# Mutating a minibinder against acetolactate synthase

The target was acetolactate synthase from Massilia, possibly a single domain of it.

Target sequence: MNDPHLPLRFSVPKTATLDTLEAVLAIARRGGLHLAALELDSSAAHDTVFLKLRALEPDLLDLFMTRLHNVIEIIDICPLPEKVARMHVA

Starting binder sequence: MERERLRRKARRIERRIARLLRRRGDVDFFTERRDESYRRKDREREFLLPYIIARVSVEDDGDGPRLVIRFLVEEGNYDLVLELLRAVLN

Predicted starting complex, target first:
Amino acid sequence: MNDPHLPLRFSVPKTATLDTLEAVLAIARRGGLHLAALELDSSAAHDTVFLKLRALEPDLLDLFMTRLHNVIEIIDICPLPEKVARMHVA
Amino acid sequence: MERERLRRKARRIERRIARLLRRRGDVDFFTERRDESYRRKDREREFLLPYIIARVSVEDDGDGPRLVIRFLVEEGNYDLVLELLRAVLN
Repeated sequence: MNDPHLPLRFSVPKTATLDTLEAVLAIARRGGLHLAALELDSSAAHDTVFLKLRALEPDLLDLFMTRLHNVIEIIDICPLPEKVARMHVA
Repeated sequence: MERERLRRKARRIERRIARLLRRRGDVDFFTERRDESYRRKDREREFLLPYIIARVSVEDDGDGPRLVIRFLVEEGNYDLVLELLRAVLN
């Protein structure tokens, strides 16, 4: 109940979606995070990805965010407010 | 016409997920077909798996129809999520 969560959104060019998601999930897995939800919204030029991650400690989520910024194809990384997160990754 | 194209794409994705799940033998319910227009969804199909709910839908929030793939993950099953992503995105 008190485990920290990180709901977030990012965009990826369609040509890179699978490779990028494999890299992102590898980072999360290696970081000891739990994947609670994933939503993929497909549009013409880009895919929008919504993730909800859970961790035992908040610093693990902070480290994940730092590592996520190193993934080259990712555009517009944005943590989500709770209300917005419930619309996609509740 | 765009909606019909997305419905055909969704059906292809659903068949790929169903084939994957049959090969794994993991599914208590495989392949349930539900059209839920009352929730702004043109079309939705749901796969109930151990510890994962996977949904493939065509949704229209007023910006035109789009394909949405959603995984709700109860336990950290990265391998199954990655297999699902490969089925969906390839």

Every structure and binding outcome here came from a prediction, not a measurement.

## 1. E75A and R86N

The binder mutations E75A and R86N were predicted to be neutral, and the parent sequence stayed. On the binder's second helix, R86 had lain against target L18 and formed a salt bridge with target E22, whereas asparagine only grazed them. The loop alanine gave up a faint contact with target H34, and binder I69 stopped packing on target L40. These contacts seemed dispensable.

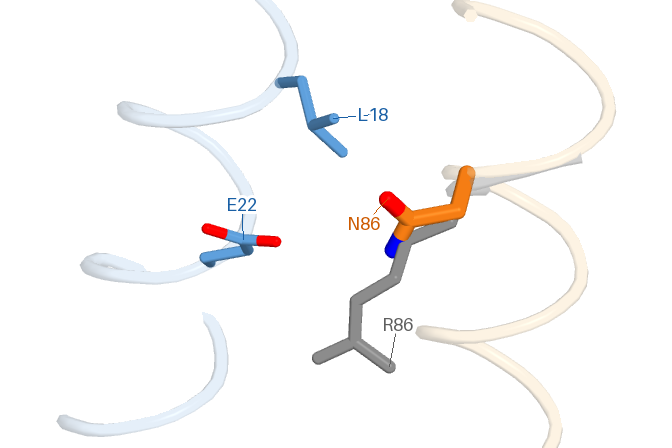
R86N beside target L18 and E22, with the old side chain gray, the new one orange and target residues blue. These views use one predicted model apiece and draw its polar contacts as dashes; the text follows the consensus of the predictions, so the two can differ.

## 2. R39G and L89F

The R39G/L89F mutant outperformed in silico and became the parent sequence. Binder position 39, in a loop, made no lasting target contact either way. On the second helix, phenylalanine met target T17, L18 and L40, just as leucine had, while binder E74 lost its backbone hydrogen bond to target H34. The ring may have filled this largely hydrophobic patch better, but neither mutation could be credited alone.

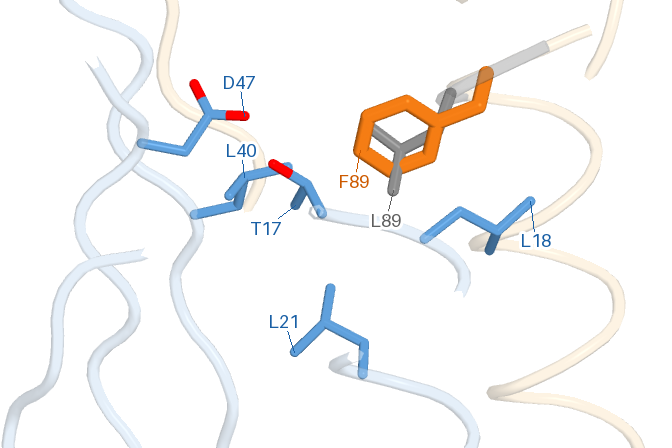
L89F among target T17, L18, L21 and L40.

## 3. R70Q and L85Y

R70Q with L85Y was predicted to be strongly deleterious and was discarded. On the binder's fourth strand, glutamine replaced the salt bridge to target E39 with a hydrogen bond, and bonded to the target backbone at R86 instead of H88. On the second helix, tyrosine kept leucine's contact with target L21 but lost target L38. Lost charge pairing or a poorly fitting ring could have been responsible.

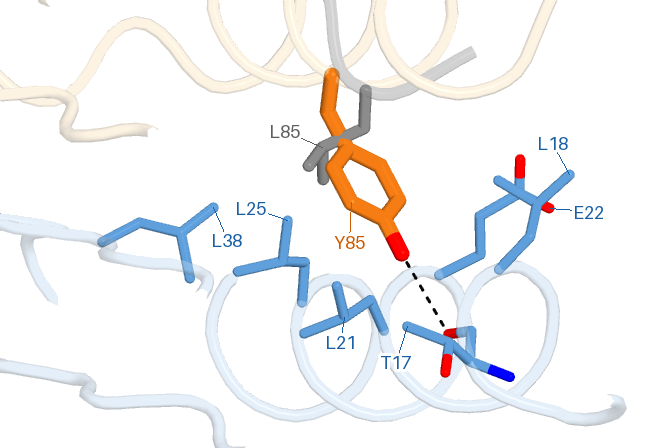
L85Y near target L21, L25 and L38.

## 4. F71L and D79Q

F71L and D79Q made no appreciable predicted difference, leaving the parent sequence in place. On the fourth strand, leucine retained the backbone hydrogen bond to target L38 but not the ring's packing against it. On the second helix, uncharged glutamine lost the salt bridge to target R29. Neither lost contact appeared essential.

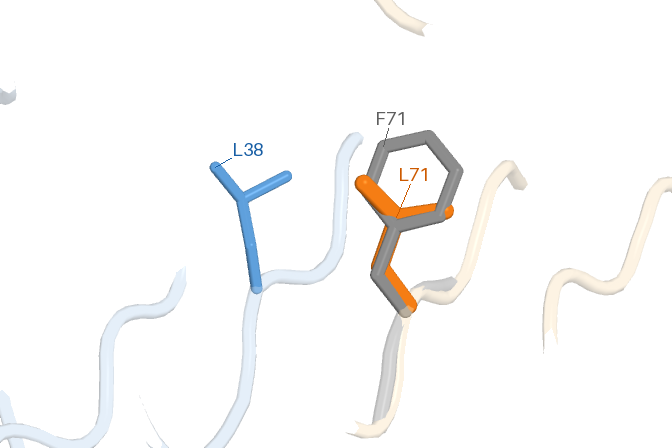
F71L next to target L38.

## 5. I69M and R70Y

The I69M/R70Y mutant underperformed badly in silico and was dropped. Methionine preserved both the backbone pairing and the packing with target L40. Its strand neighbor, tyrosine, still rested on target E39 but lost the salt bridge and the hydrogen bond to the backbone of target H88. This again suggested a role for arginine's charge, although methionine's different shape may have contributed.

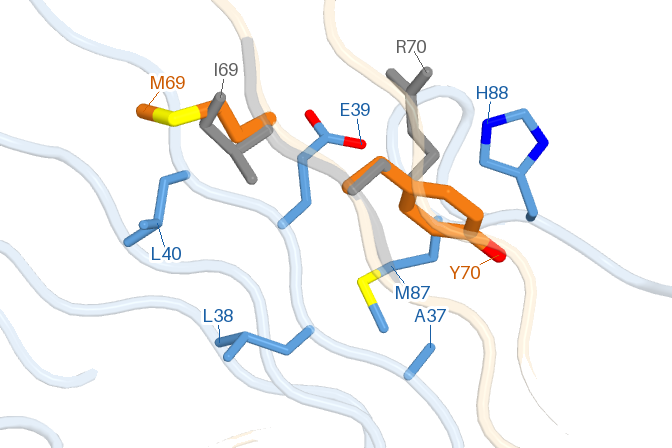
R70Y and I69M facing target E39, L40 and H88.

## 6. K41R and F71L

The predicted effect of K41R with F71L was negative, so the parent sequence stood. Binder loop position 41 had no persistent target contact before or after. This time L71 kept both its backbone bond and its packing with target L38, though binder R70 lost its bond to target H88. The contacts offered no clear reason why this mutant fared worse than mutant 4.

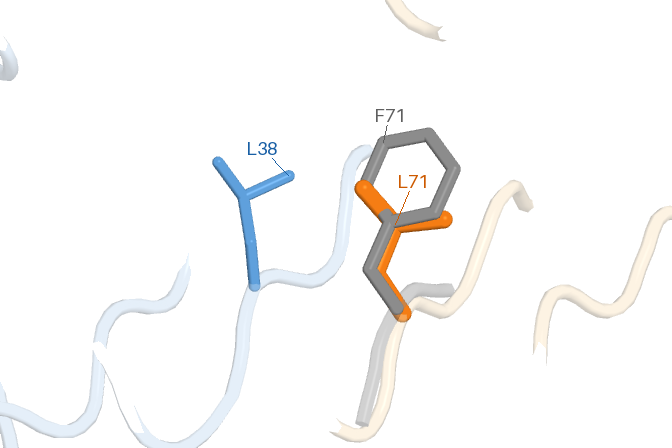
F71L alongside target L38.

## 7. E74A and L85F

E74A plus L85F had a large negative predicted effect and was not kept. Loop residue E74 had only brushed target H34 and R54, and alanine made no stable contact. F85 retained target L21 and L38 and also reached target L40. Extra contact did not mean a better fit: the ring may have been too bulky for a site that suited leucine.

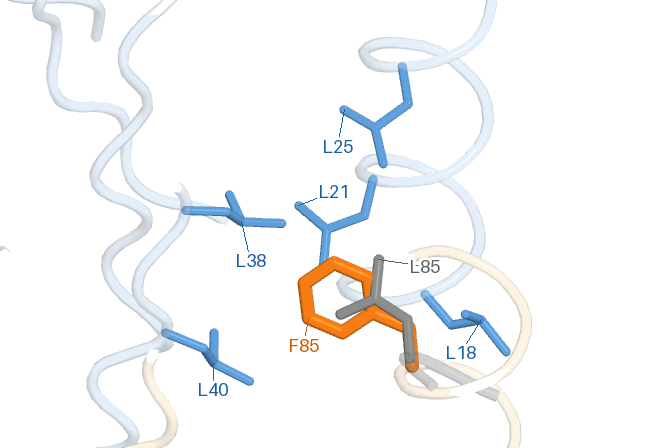
F85, introduced by L85F, near target L21, L38 and L40.

## 8. V68N and L85Y

Combining V68N with L85Y was predicted to be severely deleterious, and the mutant was set aside. The binder shifted on the target. Strand position 68 moved from target E39 to S43, while Y85 left target L38 and lay against T17, L18 and L21. Binder L67 lost its backbone pairing with target S42, and binder I69 and R86 lost their packing on target L40 and L18, respectively. Crowding at position 85 was again plausible, though never tested alone.

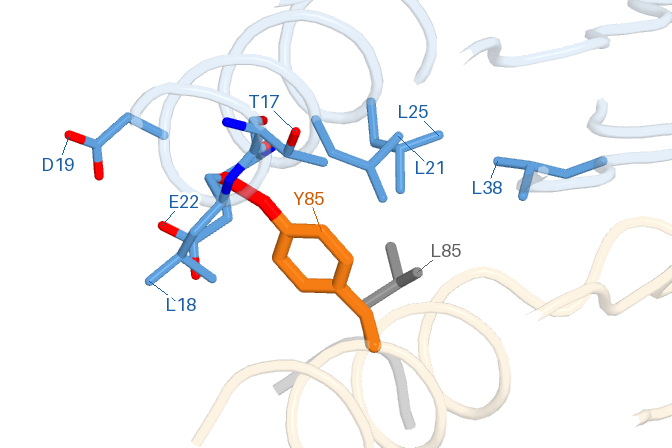
L85Y near target T17, L18, L21 and L38.

## 9. F71Y and E74D

F71Y with E74D underperformed in silico and was not carried forward. Tyrosine kept phenylalanine's backbone bond and packing with target L38, while the shorter aspartate lost faint contacts with target H34 and R54. A hydroxyl might have been unwelcome beside a hydrophobic leucine, but the contacts did not settle the cause.

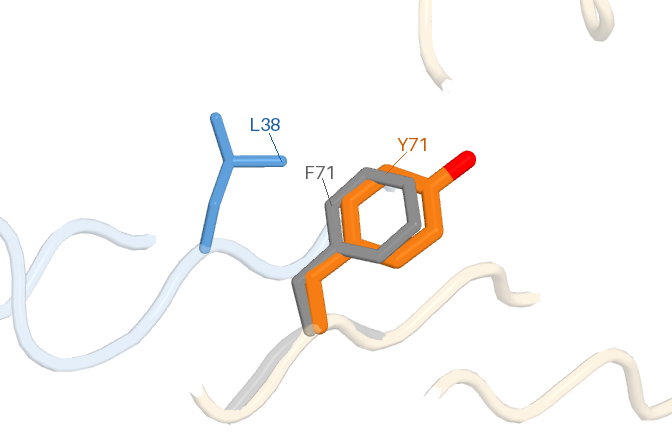
F71Y beside target L38.

## 10. L67T and R70G

L67T and R70G were together predicted to be deleterious, and the parent sequence remained. Threonine preserved the strand's backbone bond to target S42. Glycine lost arginine's salt bridge and hydrogen bond, only skimming target L38, E39 and M87. Binder E59 now sat near target E39, suggesting repulsion between the acids. Still, the penalty was milder than for the mutants carrying Q70 or Y70, so lost charge probably did not explain those fully.

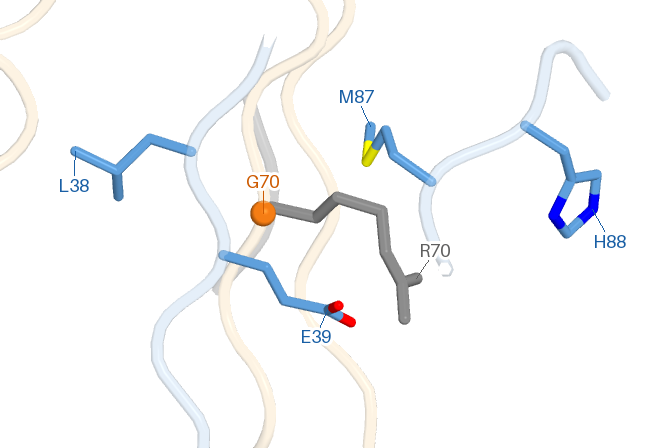
R70G opposite target L38, E39, M87 and H88.

## 11. R66P and F71Y

The R66P/F71Y mutant fell far behind the parent sequence in silico and was discarded. Proline traded the salt bridge with target D41 for contact with target S43, and Y71 kept only its backbone bond to target L38. Binder G76 gained a backbone bond to target L35, but binder V68 and I69 lost their packing and R70 its bond to target H88. Proline, which lacks a backbone NH, may have distorted the strand.

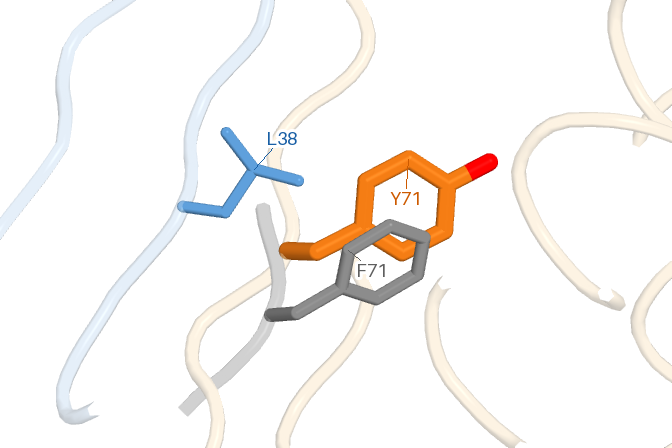
F71Y with target L38.

## 12. V68H and V81F

For V68H with V81F, the predicted effect was strongly negative, so neither was adopted. Histidine hydrogen-bonded to target E39 and D41, where valine had simply packed on E39. On the second helix, phenylalanine reached beyond target L35 to L25 and L38. However, binder V73 lost its packing on target L35 and A36 and its backbone bond to A36. The larger side chains may have pried that end of the strand away.

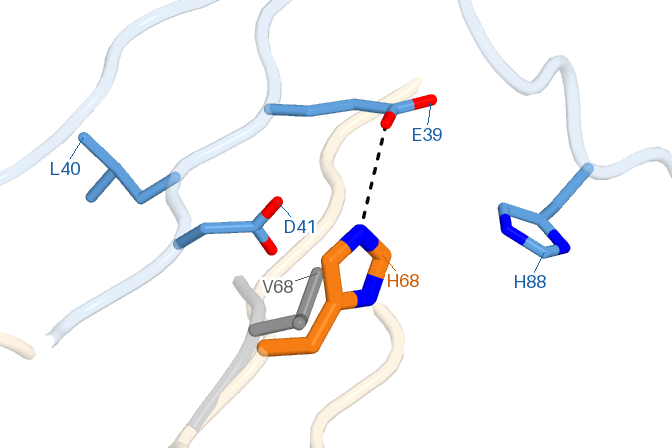
V68H near target E39 and D41.

## 13. E59I and F89L

E59I with F89L was predicted to be neutral, and the parent sequence was retained. Position 59, on the binder's third strand, had no sustained target contact with either residue. Leucine covered target T17, L18 and L40 as phenylalanine had, though binder I69 lost its packing on L40. This weakened the case that the ring explained mutant 2's gain.

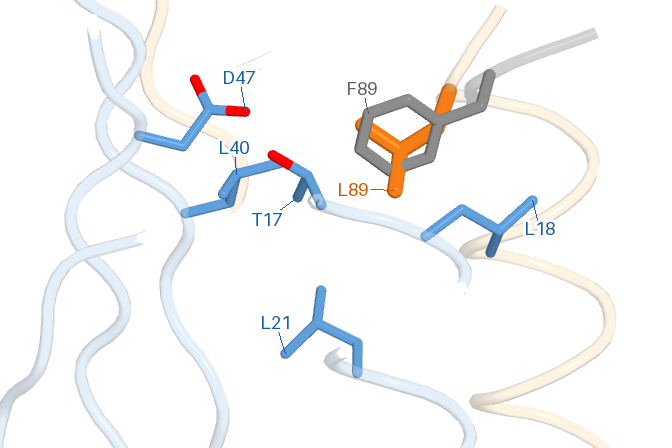
F89L among target T17, L18 and L40.

## 14. E75L and L82H

The E75L/L82H mutant underperformed by a wide margin in silico and was dropped. The loop leucine settled against target L33 and H34, where glutamate had only grazed H34. On the second helix, histidine kept leucine's neighbors, target E22 and L25, but a polar ring may have suited L25 poorly. Binder R70 lost its bond to target H88, and, as in mutant 12, binder V73 lost its packing and backbone bond with target A36.

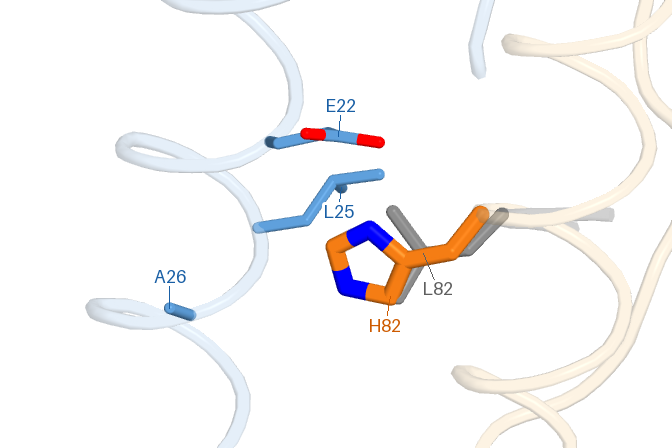
L82H next to target E22 and L25.

## 15. I69T and F89L

I69T with F89L was predicted to be deleterious and was not kept. Threonine maintained the backbone bond to target L40 but no longer packed against it, and binder R70 lost its bond to target H88. L89 kept the same partners as F89. Since F89L had been tolerated in mutant 13, suspicion fell on the polar threonine, although lost L40 packing had also occurred in neutral mutants.

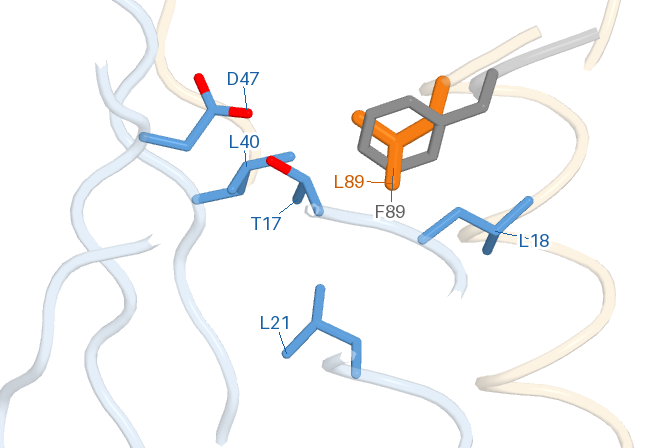
F89L beside target T17, L18 and L40.

## 16. E2S and R3L

E2S with R3L was predicted to be beneficial, and this mutant became the parent sequence. Position 2 lay in the binder's N-terminal loop and position 3 in its first helix. Neither had lasting target contact before or after, so the contacts did not explain the gain.

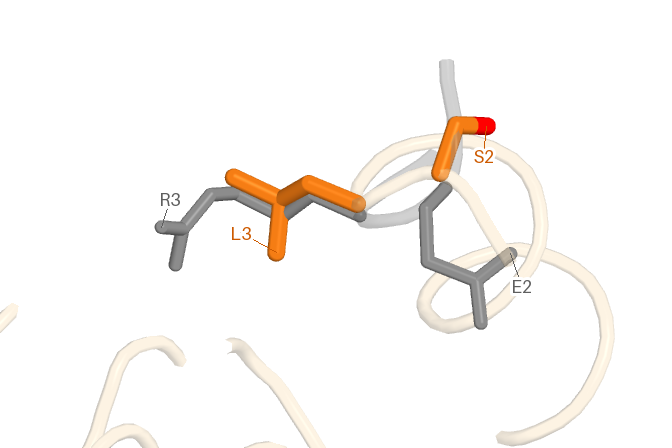
E2S and R3L, with no target residue close enough to be drawn.

## The best design and what the target wants

Mutant 16 was the best overall, carrying E2S, R3L, R39G and L89F. It outperformed the starting binder in silico, and its interface was confidently predicted.

Final binder sequence: MSLERLRRKARRIERRIARLLRRRGDVDFFTERRDESYGRKDREREFLLPYIIARVSVEDDGDGPRLVIRFLVEEGNYDLVLELLRAVFN

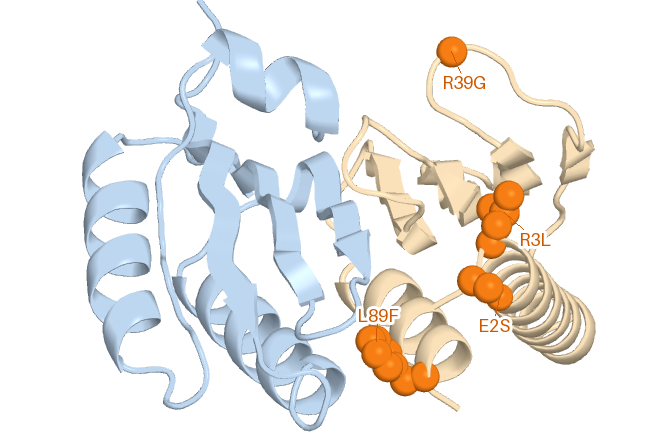
The final complex, with the target pale blue, the binder pale orange and side chains differing from the start as orange spheres.

Because mutations came in pairs, preferences at single positions remain inferences. The predictions favor an intact fourth strand, with the backbones of binder L67, I69, F71 and V73 bonded to target S42, L40, L38 and A36. Along it, they favor arginines at 66 and 70 facing target D41 and E39, valine at 68, isoleucine at 69 and phenylalanine at 71, where leucine gave mixed results.

On the binder's second helix, they favor aliphatic V81, L82 and L85 against target L35, L25, L21 and L38. Position 89 accepted leucine or phenylalanine against target T17, L18 and L40. Binder Y78 covered target L25, A28, R29 and L35 but was never varied, and the salt bridges from binder D79 and R86 appeared optional.

The predictions argue against aromatic rings at binder positions 81 and 85, histidine at 82, polar replacements at 68 and 69, tyrosine at 71, proline at 66 and removing the arginine at 70. They favor a close fit that preserves the strand pairing over bulk that merely adds contacts.